# Side-chain changes in a minibinder designed against CusF

The target was CusF, a copper and silver efflux protein from Pseudomonadota: MKKVMMFFVACALTATSAMADEHDAMTEGELRKIDQAGQRVTLRHGPIDNLKMPPMTMVFRVQDASDLEGLTAGDKVRFHAEEENGSYVVTELEKAD

The starting binder had 63 residues: SLREMIEAEILFRLQTFHQDYLPETGDKAKAIRLSEEILDGLDVSQELRDDFKQHLEFMRNRN

Structure prediction before any mutation:
């Protein structure tokens, strides 16, 4: 008498399927210096898991110069970085509060 | 403070030198040694020295 349980399984699949919200890993940091003309920032940051990078202070290139608008040294930020051709590049950057 | 701004500039210049110079020449050990000699000649905070030392360790261990 196990036929009734198959209906329950079908109903469960419609309710709360995990919509895996995969997004790029974001790292917290503090801006130490902005070079807008060169599109670089110095960030004092926490661990960057996708790069196996420990907490440190490092200069990154910035992919989109518009992300630097409105930022100043001392600002807390959240960012995502990638390694591209031996360089480290910030691909997403936003002010954190 | 002015000291914090100056030290941020020093760190930025040293690290960008490594980022820009090393890919063209490939002489990592010489670039590291020169940077260490430059810092030894400056009166900078221990925080800056520690920040740059960590940068060098990361660069050294990447391969």
């Amino acid at each position: 008498m196990k036929k009734v349980m198959m209906f329950f399984v079908a109903c469960a699949l419609t309710a709360t399927s995990a919509m895996a919200d995969e997004h790029d890993a974001m790292t917290e940091g503090e801006l130490r210096k902005i070079d807008q003309a060169g599109q670089r920032v110095t960030l004092r940051h926490g661990p960057i898991d996708n790069l196996k990078m420990p907490p440190m202070t490092m200069v990154f290139r910035v992919q989109d110069a518009s992300d630097l608008e409105g930022l100043t040294a001392g600002d807390k930020v959240r960012f995502h970085a990638e390694e591209e051709n031996g360089s480290y590049v910030v691909t997403e950057l936003e002010k954190a509060d | 403070s002015l000291r914090e701004m100056i030290e941020a500039e020093i760190l930025f210049r040293l690290q960008t030198f490594h980022q820009d110079y090393l890919p063209e020449t490939g002489d990592k050990a010489k670039a590291i040694r020169l940077s260490e000699e430059i810092l030894d000649g400056l009166d900078v905070s221990q925080e800056l020295r520690d920040d740059f030392k960590q940068h060098l360790e990361f660069m050294r261990n990447r391969n």

The site lay mostly on the target's β-strands. One side was largely basic, with Arg32, Lys33, Arg40 and Arg44, while the other offered the less polar stretch from Met53 to Val59, plus Tyr88. The binder met this surface with helices 1 and 3.

All structures and binding effects here were computed, not measured. Each variant was compared with its parent, the best design up to that point.

## Helix 1 and the target's strands

Changing binder Phe12 to Lys gave far weaker predicted binding than the parent. The ring had rested against target Lys33, Asp35, Arg40 and Val59, whereas the variant could not be placed reliably. Lysine probably sacrificed nonpolar packing while bringing a positive charge between two basic residues.

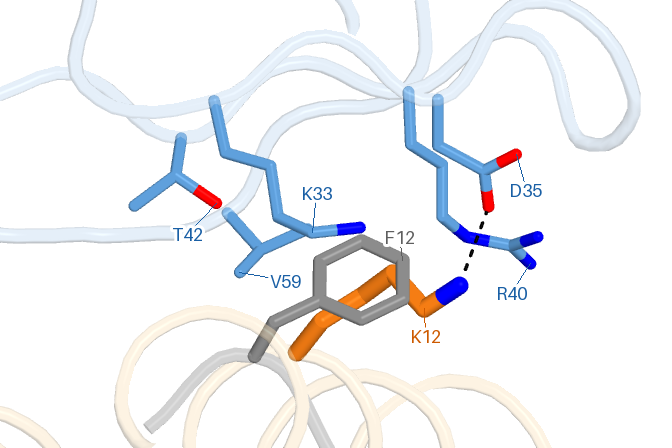
Binder Phe12 to Lys, with the old side chain gray, the new one orange, and target Lys33, Asp35, Arg40, Thr42 and Val59 blue. In every panel, a dashed line is a polar contact in that particular model; the text follows the consensus of the predictions, so the two can differ.

When Leu11 to Phe and Phe12 to Ala were modeled together, the complex was strongly destabilized. Phe11 met target Thr57 as leucine had, but Ala12 only grazed Thr42 and Val59, and binder Gln15 and Gln19 each lost a hydrogen bond to the target backbone. Lost bulk at position 12 was a plausible cause, though this pair alone could not establish it.

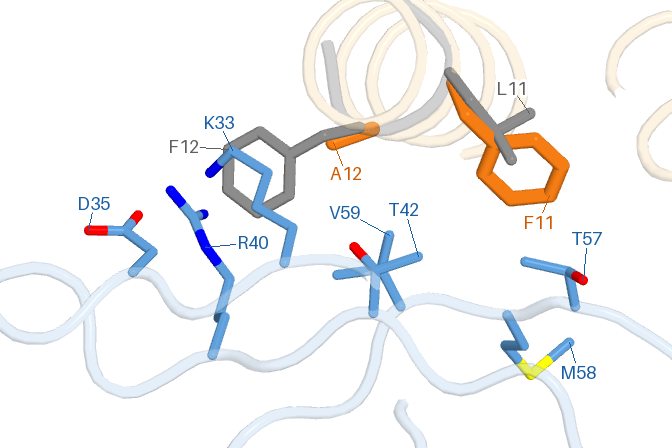
Leu11 to Phe and Phe12 to Ala, near target Lys33, Arg40, Thr57 and Val59.

For Glu9 to Met, the result was a large loss in predicted binding. Glutamate had formed a salt bridge with target Lys33, which neutral methionine could not replace. No dependable bound arrangement emerged, suggesting that the charge pair helped position helix 1.

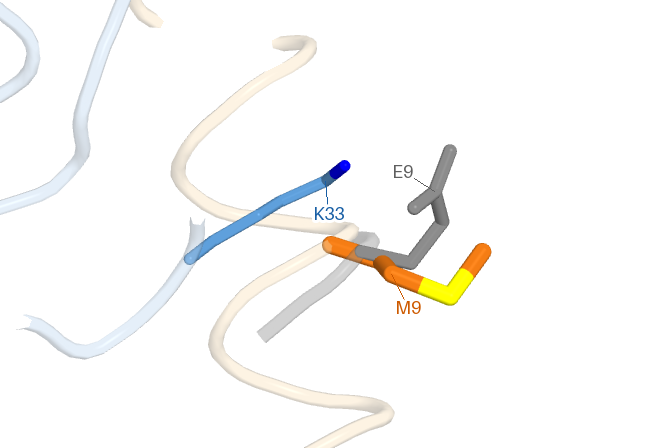
Glu9 to Met, beside target Lys33.

The Asp20 to Trp variant was predicted to bind much more weakly than the parent. Aspartate had paired with target Arg40 and Arg61, while tryptophan found no lasting partner. Binder Arg13 also ended up near target Arg40, so repulsion may have compounded the lost attraction.

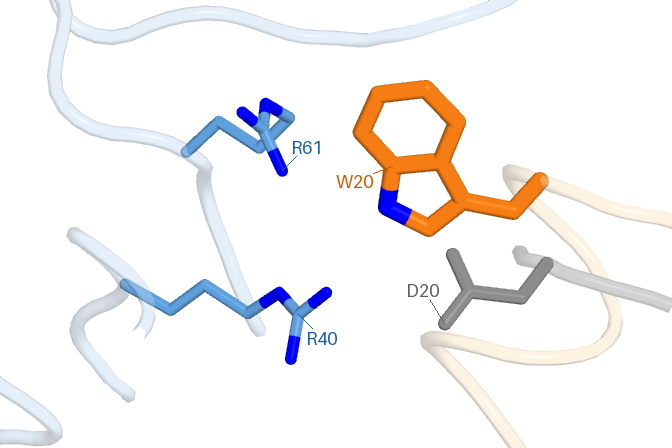
Asp20 to Trp, with target Arg40 and Arg61.

Modeling Gln15 to Ala with Arg62 to Ser greatly destabilized the complex. Gln15 had hydrogen-bonded to the backbone of target Thr57 and Val59, and Arg62 had engaged target Glu83 and Tyr88. With both changed and no trustworthy structure to inspect, the loss could not be assigned to either.

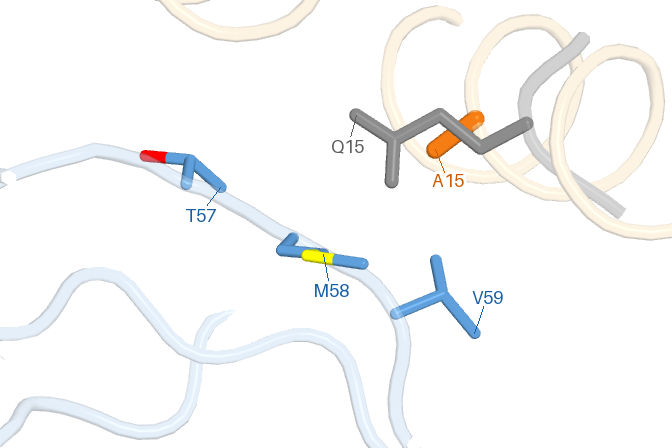
Gln15 to Ala, with target Thr57, Met58 and Val59.

For Ala8 to Leu, computed binding was about level with the parent, which was retained. Alanine had brushed target Arg32 and Lys33, and leucine packed more fully against Arg32 without an evident benefit.

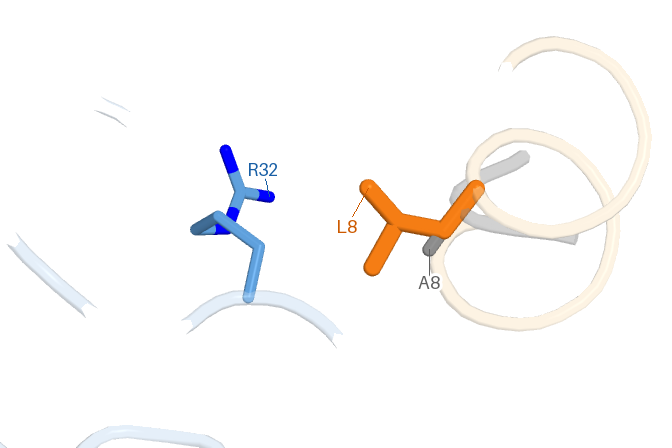
Ala8 to Leu, beside target Arg32.

Against the parent, Phe12 to Asp was predicted to bind far more weakly. The ring's packing on target Lys33, Asp35, Arg40 and Val59 gave way to an uncertain placement of the binder. An acid might seem suited to basic neighbors, but this spot probably needed a side chain that could cover their hydrocarbon stems, and target Asp35 may have repelled it.

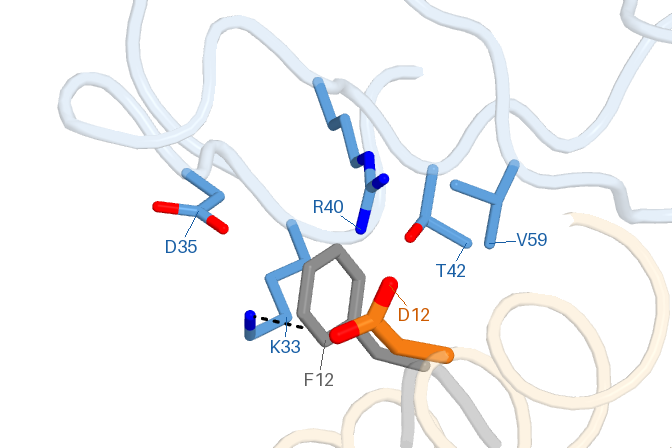
Phe12 to Asp, among target Lys33, Asp35, Arg40, Thr42 and Val59.

When Leu11 to Phe was modeled alone, the complex was stabilized, and this variant became the parent. Leucine had packed against target Thr57, and the ring reached Thr42 and Val59 too. In this background, the wider coverage may have outweighed a lost hydrogen bond from binder Gln15 to target Thr57. The result also pointed to Ala12 as the problem in the earlier pair.

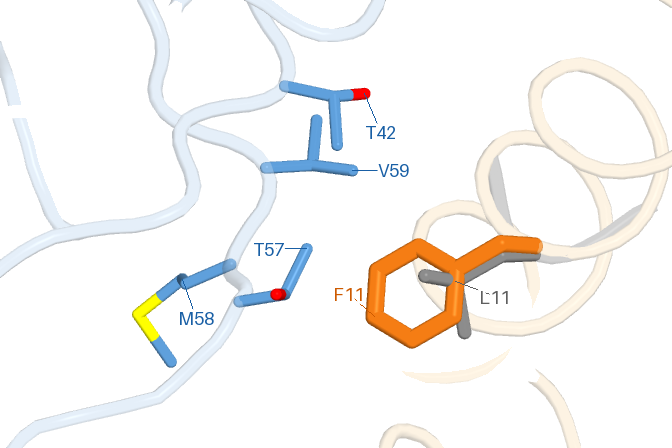
Leu11 to Phe, with target Thr42, Thr57, Met58 and Val59.

For Gln15 to Ser, the prediction was a loss relative to the new parent. Glutamine had lain against target Met58 and Val59 and hydrogen-bonded to the Val59 backbone. Serine kept only the Val59 packing, probably because it was too short to reach further.

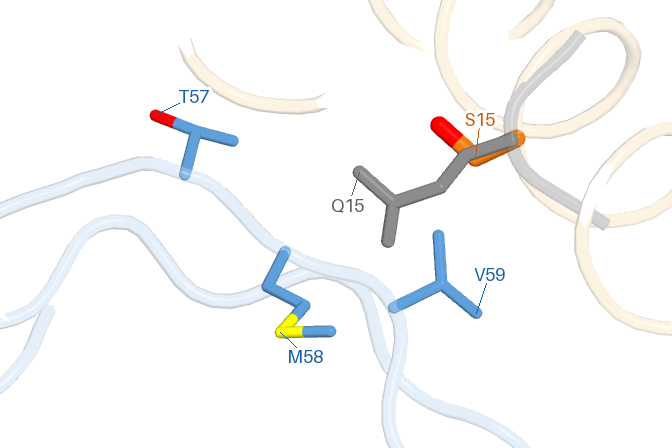
Gln15 to Ser, facing target Thr57, Met58 and Val59.

## The periphery and the methionine patch

The Pro23 to Ala variant was predicted to bind more tightly and was carried forward. Neither residue made steady contact with the target, and a few interactions elsewhere disappeared, including the salt bridge from binder Glu47 to target Arg32. The contacts did not explain the gain. Alanine may have suited helix 1 better, since proline lacks the backbone NH used in helical hydrogen bonds.

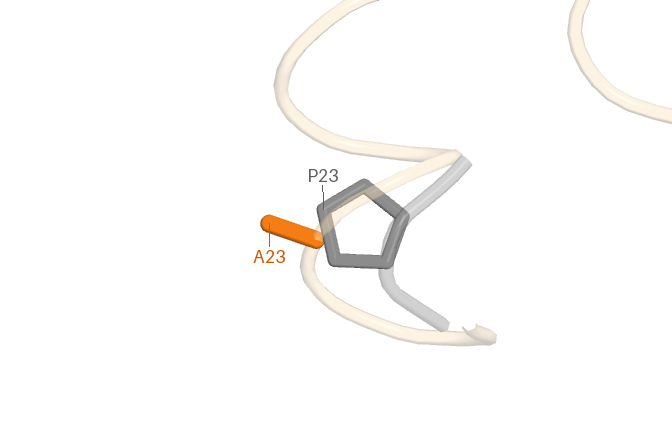
Pro23 to Ala, with no target residue close enough to show.

With His55 to Tyr and Arg62 to Ser, the modeled complex was stabilized, and both changes entered the parent. Histidine had only skimmed target Met56 and Met58, whereas tyrosine packed against both. Ser62 gave up arginine's salt bridge to target Glu83, its hydrogen bond to the Gly86 backbone and most of its contact with Tyr88. Aromatic rings sit well against methionine, making Tyr55 a plausible contributor, but neither change was tested alone.

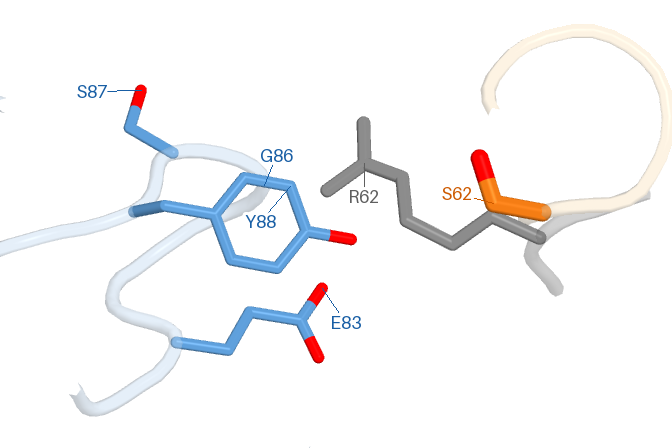
Arg62 to Ser, with target Glu83, Gly86, Ser87 and Tyr88.

## The central strand contacts and their borders

For Phe12 to Met, predicted binding roughly matched the parent, so Phe12 stayed. Methionine preserved the packing against target Lys33, Asp35, Arg40 and Val59. Set beside the Lys, Ala and Asp variants, this suggested that the position needed hydrophobic bulk, with or without a ring.

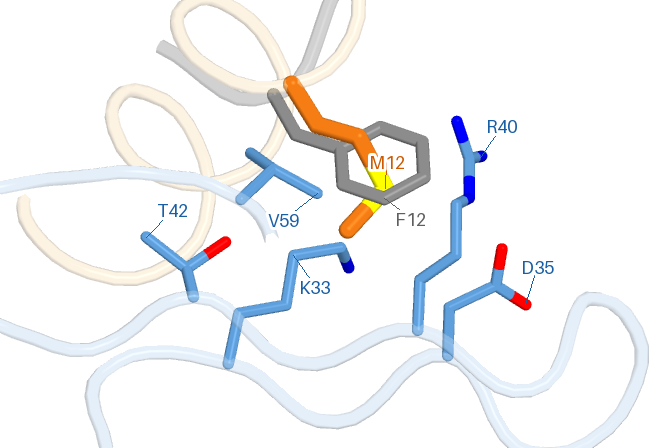
Phe12 to Met, among target Lys33, Asp35, Arg40, Thr42 and Val59.

The variant combining Gln15 to Asp and Glu47 to Asp was predicted to bind more weakly. Asp15 still touched target Val59 but lost the backbone hydrogen bond, and Asp47 lost the salt bridge to target Arg44. Both side chains were shorter, and aspartate also lacked glutamine's hydrogen-bond donor, so either change could have contributed.

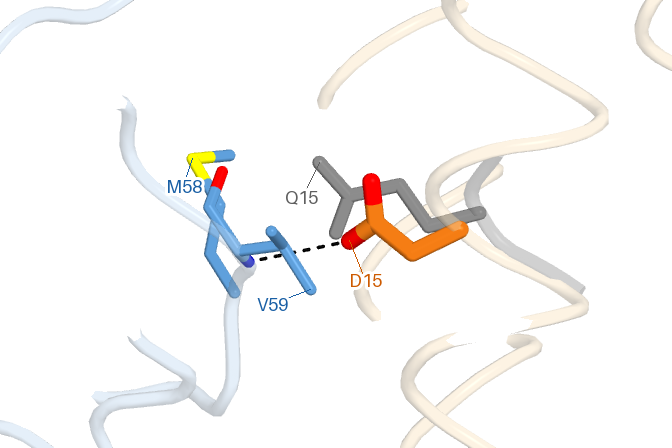
Gln15 to Asp, beside target Met58 and Val59.

When Ala8 to Glu was modeled, the stability of the complex was essentially unaffected, and the change was not kept. Glutamate retained alanine's packing on target Arg32 and added a salt bridge to it. Meanwhile, binder Glu47 lost its bridge to target Arg44, perhaps offsetting any benefit.

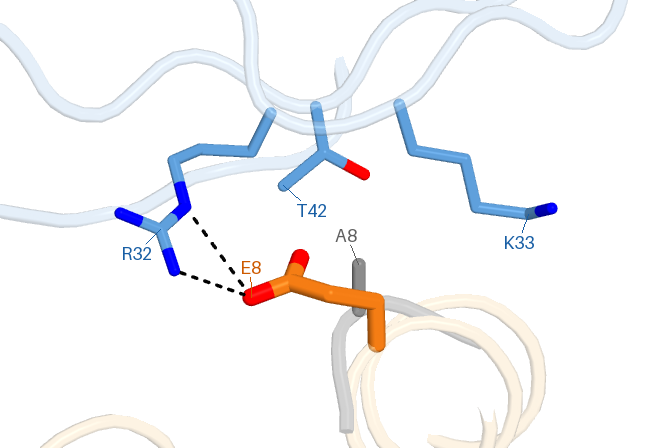
Ala8 to Glu, with target Arg32, Lys33 and Thr42.

For Gln54 to Phe, the computed result was near parity, leaving the parent in place. The ring kept contact with target Met56 and exchanged a hydrogen bond to the Pro55 backbone for packing on Pro54. This edge apparently accepted either kind of interaction.

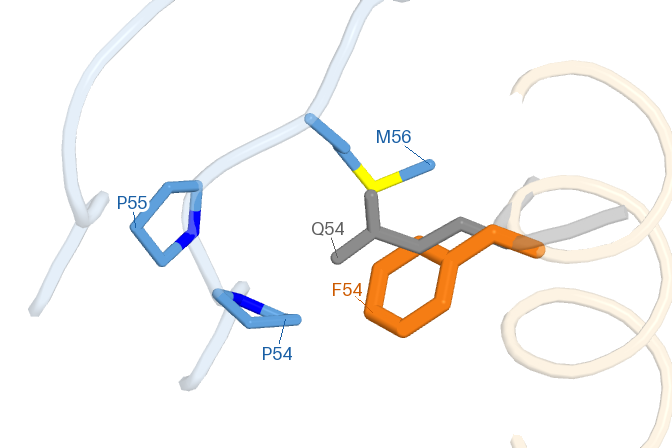
Gln54 to Phe, with target Pro54, Pro55 and Met56.

The Phe11 to Asn variant was predicted to bind about as well as the parent and was not adopted. The ring had covered target Thr57, Met58 and Val59, while asparagine scarcely reached Thr42 and Thr57. Binder Gln15, however, regained its hydrogen bond to the target Thr57 backbone and its packing on Met58. That may have compensated, so the earlier gain from Phe11 did not mean a ring was required.

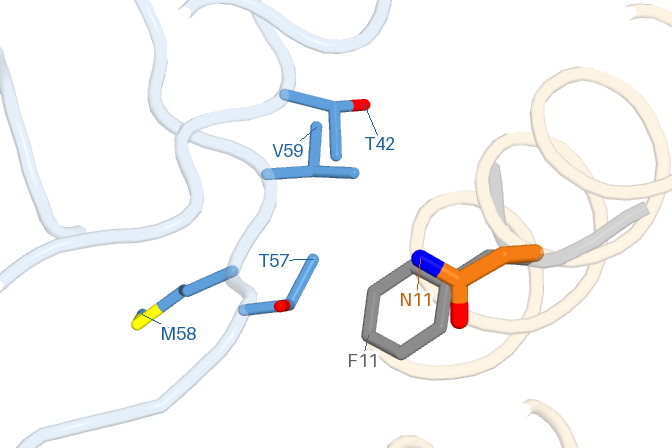
Phe11 to Asn, with target Thr42, Thr57, Met58 and Val59.

Modeling Gln15 to Met left the complex about as stable as before, and glutamine was retained. Methionine lost the hydrogen bond to the target Val59 backbone but packed against Met58 and Val59, while binder Gln19 picked up a bond to that backbone. Since every variant with a short residue here had fared worse, reach may have mattered more than polarity.

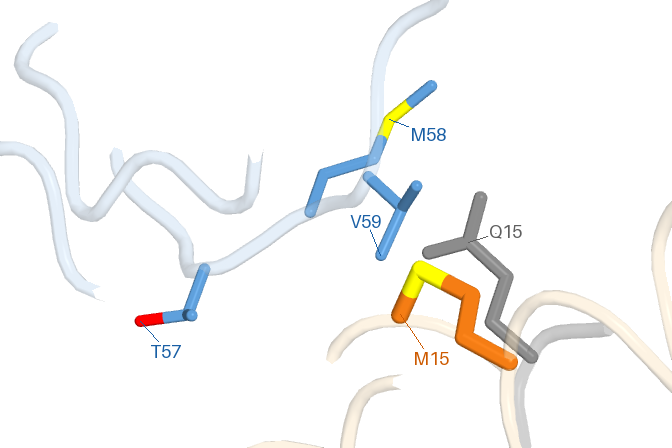
Gln15 to Met, facing target Thr57, Met58 and Val59.

For Glu47 to Tyr, predicted binding was on a par with the parent, which again stayed. The salt bridge to target Arg44 disappeared, and tyrosine made no consistent contact in its place. The bridge therefore looked dispensable, indirectly implicating Asp15 in the earlier double aspartate variant.

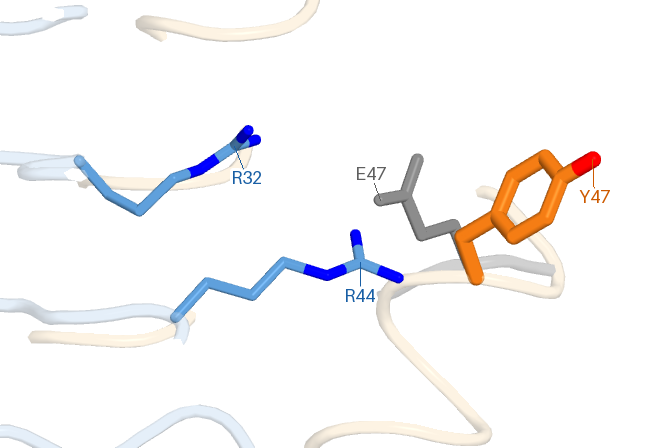
Glu47 to Tyr, with target Arg32 and Arg44.

## The interface as a whole

The best design carried Leu11 to Phe, Pro23 to Ala, His55 to Tyr and Arg62 to Ser: SLREMIEAEIFFRLQTFHQDYLAETGDKAKAIRLSEEILDGLDVSQELRDDFKQYLEFMRNSN

Its predicted binding was far better than that of the starting binder, and its interface was modeled with confidence.

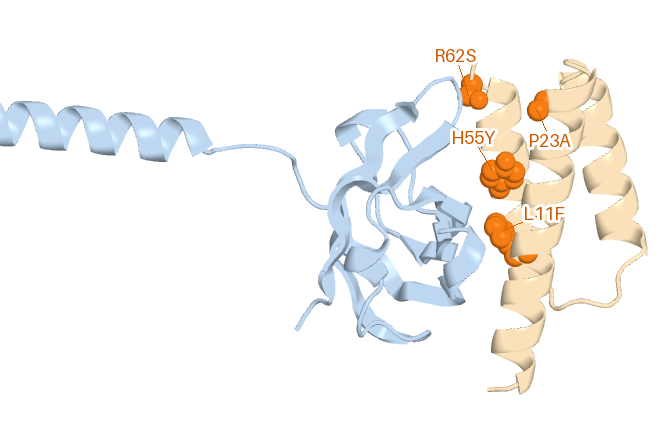
The final complex, with the target pale blue, the binder pale orange and side chains that differed from the start as orange spheres.

On binder helix 1, the predictions favored a large hydrophobic residue at position 12, either Phe or Met, covering target Val59 and its charged neighbors. They also favored a long side chain at 15, Gln or Met, and Glu9 opposite target Lys33. Asp20 was much preferred to Trp, although its salt bridges were not among the final contacts. Phe improved on Leu at 11, with Asn comparable in a later parent, and Ala was preferred to Pro at 23, away from the target.

On helix 3, the favored design placed Tyr55 and Phe58 against the target's methionines, though neither ring's contribution was isolated. Binder positions 8, 47 and 54 tolerated changes without a predicted gain. The choices to avoid, as far as the modeling showed, were a charged or tiny residue at 12, a short one at 15, and hydrophobic replacements for the acids at 9 and 20.